# Shaping a minibinder against the small subunit of 3-isopropylmalate dehydratase

The binder covers a mostly helical surface on the small subunit of 3-isopropylmalate dehydratase from *Pyrococcus horikoshii*, where a hydrophobic patch lies between groups of arginines. Everything said here about structure and binding comes from computational prediction, with nothing measured.

Target sequence: MITTGKVWKFGDDISTDEITPGRYNLTKDPKELAKIAFIEVRPDFARNVRPGDVVVAGKNFGIGSSRESAALALKALGIAGVIAESFGRIFYRNAINIGIPLLLGKTEGLKDGDLVTVNWETGEVRKGDEILMFEPLEDFLLEIVREGGILEYIRRRGDLCIR

Starting binder, 76 residues: QSLKDLIREQYANDPEMREKSLKSAEIAIKAGLEAALRRYLKWFLKEDEKETPEEAAYFGMKFLEILQELVKDINQ

Predicted complex (target, then binder):
């Protein structure tokens, strides 16, 4: 899992309501969730993000209420994954369950707008001539993410071919 | 420990959710999904040391939803 894209940098304590504000979210339709992603904090994000781009943040990314919509919105936009110092527990599990890879570590070396090549399995992030190292997911979670989420992972192990 | 034993542990204090989960799990086991589901549920149990009651309820609901989606796939 190696992707190349632009860094969209955020700060600490980005809540699930900041990712998908509840006042705009009346359905769980991924296409509608994608349109409101970060609409109050960074209003041009949903229009300008491209598949393969990376969300980078500080401490406690995705903290707050138990809303699956935050992870669904990022997936619908084609976000390659999230790099943060730490994650809210519910966001972390929801992201893994739908196949969004995550990296852990200090993010000061990544700046908004940087073009990066990320290896989500090793934690290597290349930025020009610079290589930054992050902590990747453990092997079991990488298996889930590699399959595209928990349902896909289980279907493949149970010989269920649902394509 | 079987998938059913892990479900009984996960929902020890919620008889309604336990019954729903065991019913769906029976169908999934007959379809050959026990090993994958057991591995996944063990990950939940290992990761819940500092989990709040609200988080635990949420994840219990999510696990049942996963079982129910798999049952839909099996019945189609």
């Amino acid at each position: 899992m190696i992707t190349t894209g632009k860094v969209w940098k955020f700060g600490d304590d980005i809540s699930t309501d900041e990712i998908t504000p509840g006042r705009y979210n009346l359905t769980k339709d991924p296409k509608e969730l994608a349109k409101i992603a970060f609409i109050e904090v960074r209003p041009d994000f949903a229009r300008n993000v491209r598949p393969g781009d990376v969300v980078v943040a500080g401490k406690n990314f995705g903290i707050g209420s138990s809303r699956e919509s935050a992870a669904l919105a990022l997936k619908a936009l084609g976000i390659a994954g999230v790099i943060a110092e730490s994650f809210g527990r519910i966001f972390y599990r929801n992201a893994i369950n739908i196949g969004i890879p995550l990296l852990l570590g200090k993010t000061e070396g990544l700046k908004d707008g940087d073009l990066v090549t990320v290896n989500w399995e090793t934690g290597e992030v290349r930025k020009g001539d610079e290589i930054l190292m992050f902590e990747p997911l453990e092997d079991f979670l990488l298996e889930i993410v590699r399959e595209g989420g928990i349902l896909e992972y289980i279907r493949r192990r149970g010989d269920l071919c649902i394509r | 420990q079987s998938l059913k034993d892990l479900i009984r542990e996960q929902y020890a204090n919620d008889p309604e959710m336990r019954e729903k989960s065991l019913k769906s799990a029976e169908i999934a086991i007959k379809a050959g999904l026990e090993a994958a589901l057991r591995r996944y549920l063990k990950w939940f149990l290992k990761e819940d040391e500092k989990e709040t009651p609200e988080e635990a309820a949420y994840f219990g609901m999510k696990f049942l939803e996963i079982l129910q989606e798999l049952v839909k796939d099996i019945n189609q």

Binder helices 3 and 4 lie across the target's Phe140, Leu141, Ile144, Ile150, Leu151 and Ile154. Target Arg89 and Arg93 flank one side, and Arg155 and Arg157 the other. Each trial modifies the best design so far, the incumbent.

## Trial 1: E69N/D73Q

On binder helix 4, Glu69 rests against target Leu151, and Asp73 forms a salt bridge with target Arg155. If tested, E69N/D73Q should come out ahead of the start, so it becomes the incumbent. Asn69 keeps the leucine contact, while Gln73 lies along Arg155 and hydrogen-bonds to it. Removing a charge beside the leucine may help, though neither substitution is isolated.

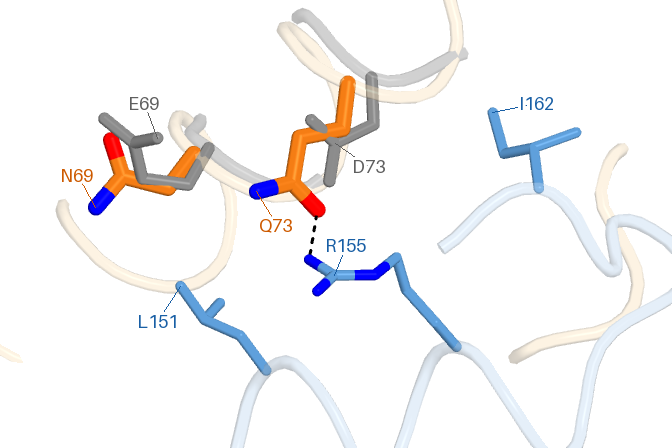
E69N/D73Q, with old side chains in gray, new ones in orange, and target Leu151, Arg155 and Ile162 in blue. Here and below, any dashes link polar atoms that lie close in one sampled model; the discussion ignores those that don't recur across predictions.

## Trial 2: D48N/Q73E

Binder Asp48, on helix 3, grazes target Arg89, while Gln73 hydrogen-bonds to target Arg155. The prediction flags a possible large affinity loss, and the incumbent stays. Glu73 makes a salt bridge with Arg155, Asn48 hardly reaches target Arg93, and binder Trp43 loses target Tyr92 and Ile96. These changes do not readily explain so large a drop.

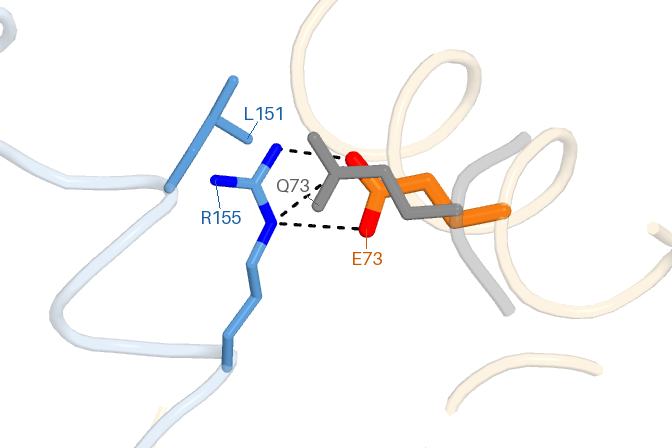
Q73E beside target Leu151 and Arg155.

## Trial 3: L37M/W43F/D48S/F59E

Binder Leu37 touches target Ile154, and Trp43 spans target Tyr92, Arg93, Ile96, Phe140 and Leu141. Binder Asp48 is peripheral, while Phe59 covers target Arg89, Ile90 and Arg93. The bottom line is much poorer predicted binding, so nothing carries forward. Met37 keeps its contact and Ser48 has no steady partner. Phe43 loses the helix bearing Arg93, and Glu59 pairs with that arginine but leaves Ile90. Reduced aromatic coverage is a plausible cause.

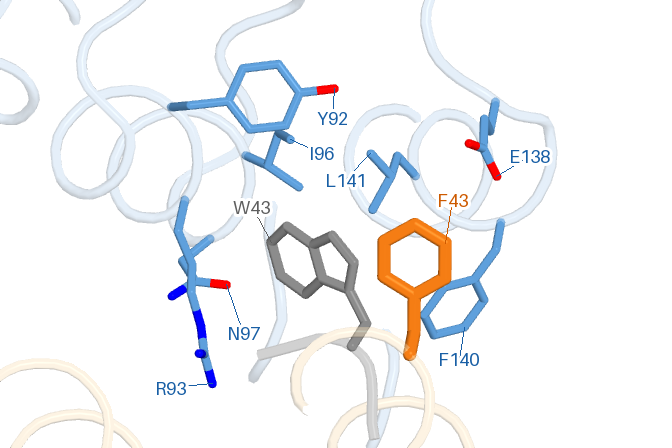
W43F among target Tyr92, Arg93, Ile96, Glu138, Phe140 and Leu141.

## Trial 4: A36P/D48N/E51S/Q73E

Binder Ala36, early in helix 3, touches target Arg157, and Asp48 skims target Arg89. The binder's loop residue Glu51 pairs with target Arg93, and its Gln73 with target Arg155. In a test, this variant should come out slightly ahead, and it becomes the incumbent.

Pro36 adds target Tyr153 and Ile154, Asn48 hydrogen-bonds to Arg93 as Ser51 largely withdraws, and Glu73 forms a salt bridge with Arg155. Since D48N/Q73E fared badly alone, A36P, E51S or both appear to compensate, perhaps through the proline's broader packing.

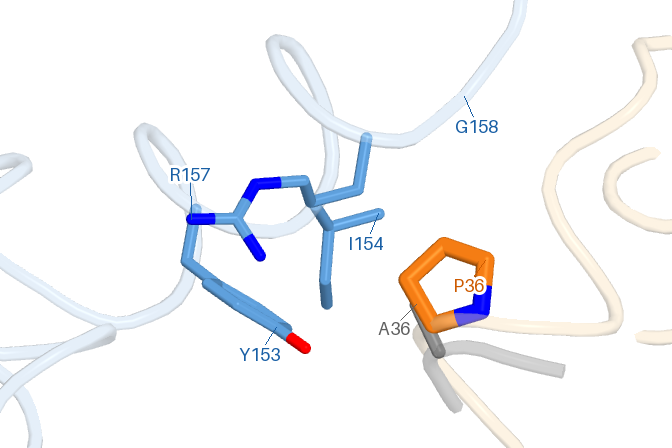
A36P beside target Tyr153, Ile154, Arg157 and Gly158.

## Trial 5: P36I/W43Y/E47W/E73W

Binder Pro36 meets target Tyr153, Ile154 and Arg157. Binder Trp43 and Glu47 both touch target Arg93, and Glu73 pairs with target Arg155. The flag here is a predicted affinity loss, leaving the incumbent in place. Ile36 keeps the proline's partners, Tyr43 trades Arg93 for target Glu138, Trp47 spreads over target Arg89, Tyr92 and Arg93, and Trp73 gives up the salt bridge. The added bulk may not repay the interactions lost.

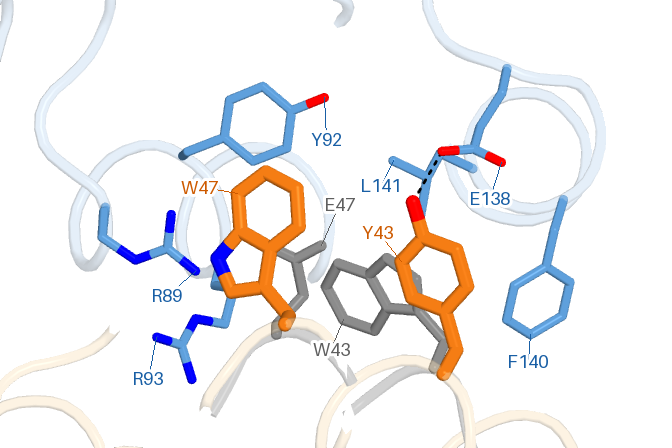
W43Y/E47W with target Arg89, Tyr92, Arg93, Glu138 and Phe140.

## Trial 6: Y58D/K62Q

On binder helix 4, Tyr58 hydrogen-bonds to target Asn94, and Lys62 pairs with target Glu68 near the target's like-charged Lys28. On balance, predicted binding is about unchanged, and the incumbent stays. The binder shifts, with Asp58 engaging target Ser66 and Arg93, and Gln62 hydrogen-bonding to target Glu68, Arg93, Asn94 and Asn97. One polar network seems to replace another of similar worth.

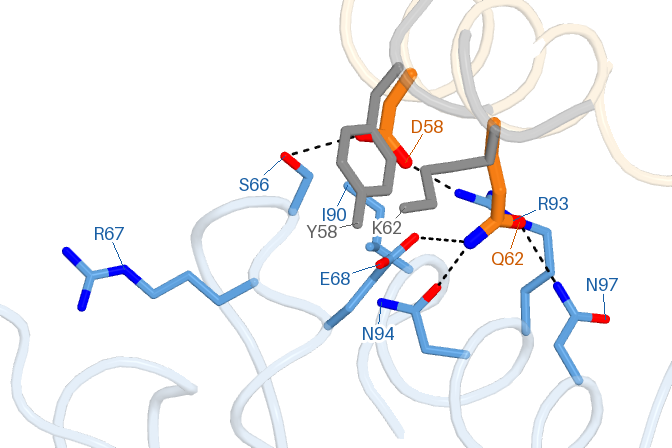
Y58D/K62Q among target Ser66, Glu68, Arg93, Asn94 and Asn97.

## Trial 7: F59R/I74Q

Binder Phe59 sits against target Ile90, Arg93 and Asn94, whereas Ile74 only brushes target Leu160 and Arg163. If tested, this pair should fall far behind the incumbent, and it is dropped. Arg59 lands near target Arg89 and Arg93, and Gln74 makes no lasting contact. Charge repulsion and loss of the aromatic ring are likely causes, although I74Q may contribute.

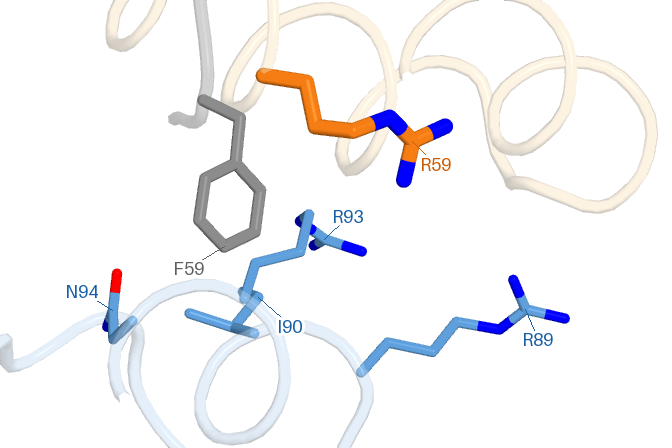
F59R facing target Arg89, Ile90, Arg93 and Asn94.

## Trial 8: G32N/R39M

Gly32, in a binder loop, skims target Gly158 and Asp159. Binder Arg39 lies on target Phe140, with a salt bridge to target Glu143 and a hydrogen bond to target Tyr153. The prediction flags this as possibly neutral for affinity, and the incumbent stays. Asn32 remains marginal and Met39 keeps only Phe140, suggesting that the arginine's polar links add little net benefit.

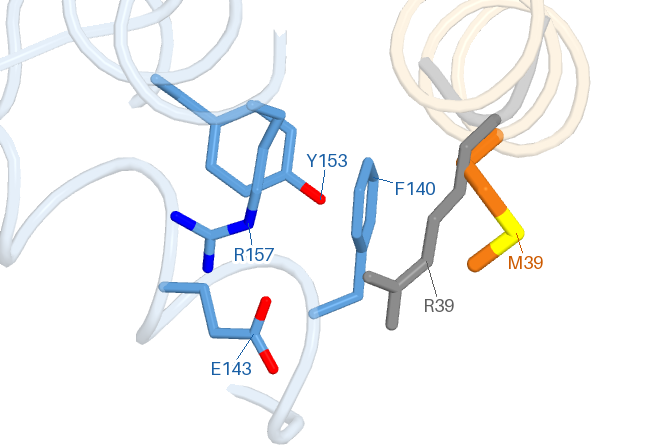
R39M with target Phe140, Glu143, Tyr153 and Arg157.

## Trial 9: K50Y/Y58L

Binder Lys50 touches target Arg89 and makes a backbone hydrogen bond to it, while Tyr58 bonds to target Asn94. The bottom line is poorer predicted binding, and neither substitution is kept. Tyr50 preserves the Arg89 contacts, and Leu58 meets target Ser66 and Ile90 without hydrogen bonding. Position 58 may prefer a polar group, which would fit the tolerated aspartate in trial 6.

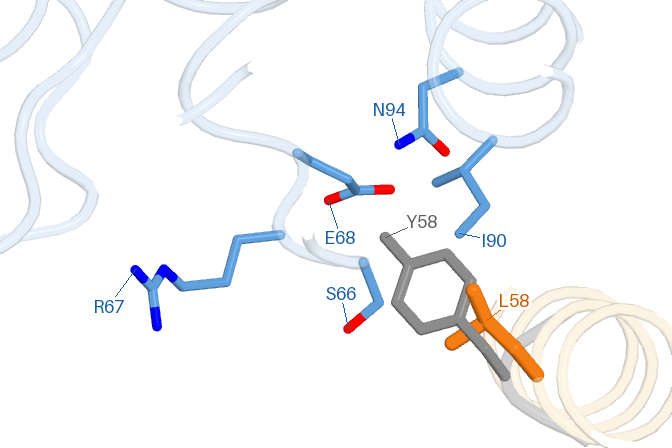
Y58L near target Ser66, Ile90 and Asn94.

## Trial 10: G32N/L37A

Binder Gly32 lies at the rim near target Asp159, and Leu37 leans on target Ile154. If tested, this variant should come out level with the incumbent, which stays. Asn32 now hydrogen-bonds to Asp159, while Ala37 scarcely reaches Ile154. A gain may offset a loss, or both positions may matter little.

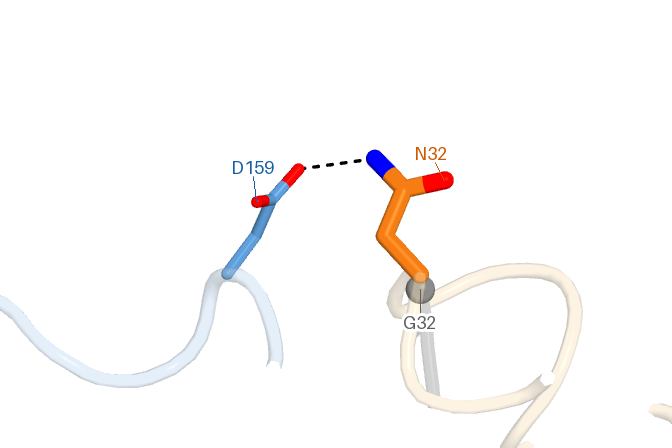
G32N beside target Asp159.

## Trial 11: K62H/L70R

Binder Lys62 pairs with target Glu68, and Leu70 covers target Leu151 and Ile154. The flag is a large predicted affinity loss, so the pair is discarded. His62 hydrogen-bonds to Glu68, while Arg70 leaves Leu151 to lie against Ile154 and target Arg155. Binder Pro36 also loses target Tyr153 and Ile154. A charge on the hydrophobic patch is the likelier culprit, though it is not isolated.

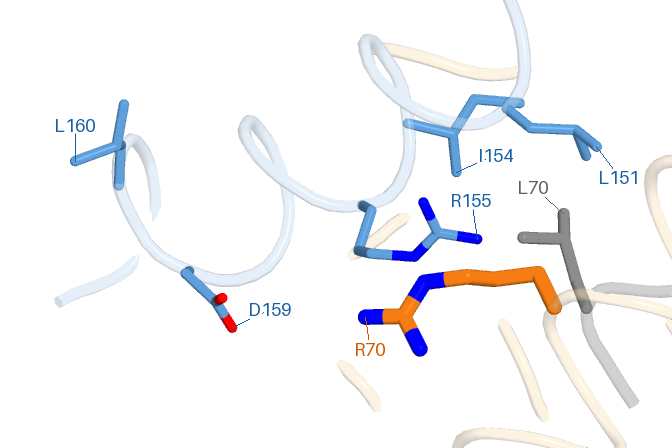
L70R among target Leu151, Ile154 and Arg155.

## Trial 12: R39K/F59E/E73D/I74A

Binder Arg39 and Glu73 form salt bridges with target Glu143 and Arg155, respectively. Binder Phe59 covers target Ile90, Arg93 and Asn94, and Ile74 is peripheral. The upshot is weaker predicted binding, and the incumbent holds. Lys39 retains only target Phe140, Asp73 keeps its bridge, and Ala74 has no steady partner. Glu59 again pairs with Arg93 while losing Ile90, suggesting that charge pairing cannot replace the ring's packing.

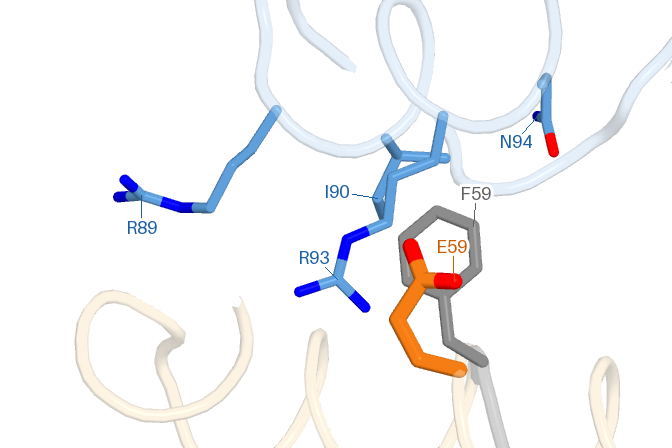
F59E facing target Arg89, Ile90, Arg93 and Asn94.

## Trial 13: A31R/E55Y

Ala31, on binder helix 2, grazes target Asp159, and Glu55, on helix 4, touches target Ile90. A test should place this pair level with the incumbent, so it is not adopted. Arg31 stays at the margin and Tyr55 keeps the Ile90 contact, which may be why little changes.

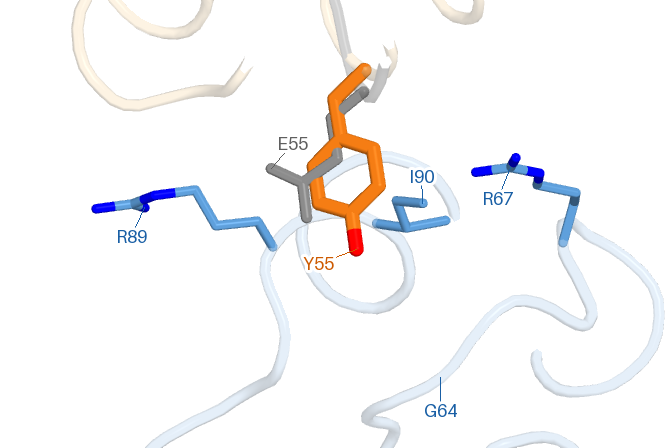
E55Y near target Arg67, Arg89 and Ile90.

## Trial 14: A31N/N48W

Binder Ala31 has little contact with the target, whereas Asn48 hydrogen-bonds to target Arg93. The prediction flags a possible affinity loss, and the incumbent stays. Asn31 gains a hydrogen bond to target Arg163, but Trp48 hardly engages Arg93, and binder Arg39 loses its salt bridge. Removing a polar partner from Arg93 may be the cost.

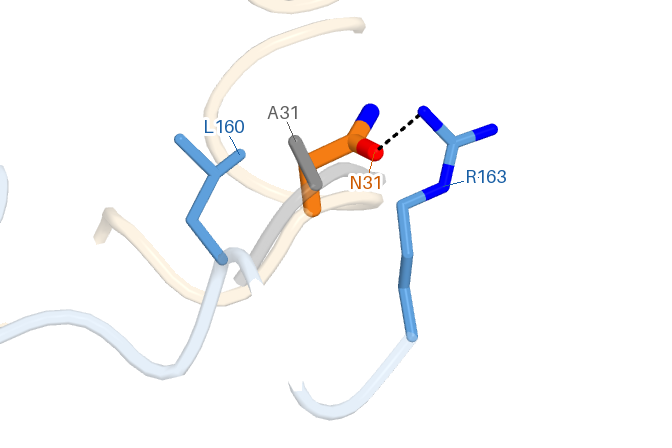
A31N beside target Leu160 and Arg163.

## Trial 15: F44S/N69Q

Binder Phe44, on helix 3, engages target Arg93 only through a backbone hydrogen bond, and Asn69 touches target Leu151. The bottom line is improved predicted binding, making this the incumbent. Ser44 hydrogen-bonds to Arg93, Gln69 keeps Leu151, and binder Tyr58 adds a hydrogen bond to the backbone of target Ser66. A small polar neighbor may suit Arg93, but either substitution could be responsible.

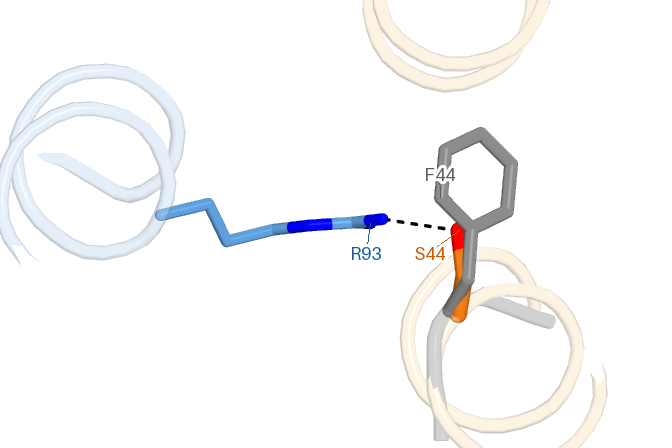
F44S beside target Arg93.

## What this target wants from a binder

The trial 15 design is the best overall, with predicted binding far better than the start's. It carries A36P/F44S/D48N/E51S/E69Q/D73E.

Its sequence: QSLKDLIREQYANDPEMREKSLKSAEIAIKAGLEAPLRRYLKWSLKENEKSTPEEAAYFGMKFLEILQQLVKEINQ

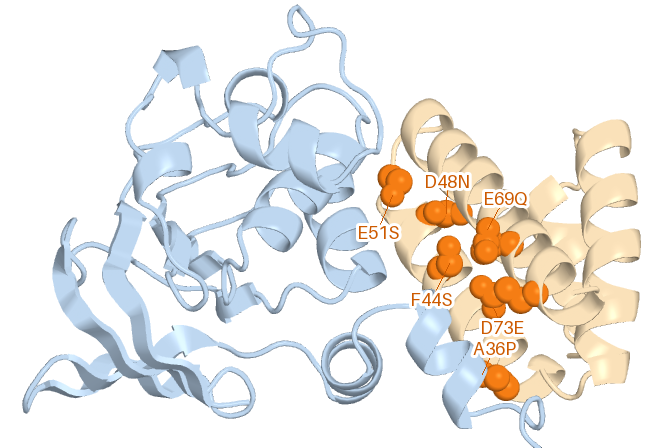
The whole final complex, with the target in pale blue, the binder in pale orange, and side chains that differ from the start as orange spheres.

The interface is confidently modelled, but substitutions always came in groups, so individual preferences remain inferences. The predictions favor nonpolar cover for the hydrophobic patch: binder Pro36 and Leu70 around target Ile154, and Trp43 reaching from target Phe140 and Leu141 to Arg93. Binder Leu33, Tyr40 and Ile66 also cover the patch but were never varied.

Around target Arg93, they favor an aromatic ring at binder position 59, compact hydrogen-bonding side chains at 44 and 48, and a polar group at 58. They also lean toward a neutral amide at binder position 69, while 32, 37, 39 and 55 appear more tolerant. They argue against either charge at 59, arginine at 70, a smaller ring at 43 and bulk at 48. Above all, they disfavor giving up hydrophobic packing at 59 simply to offer a target arginine another salt bridge.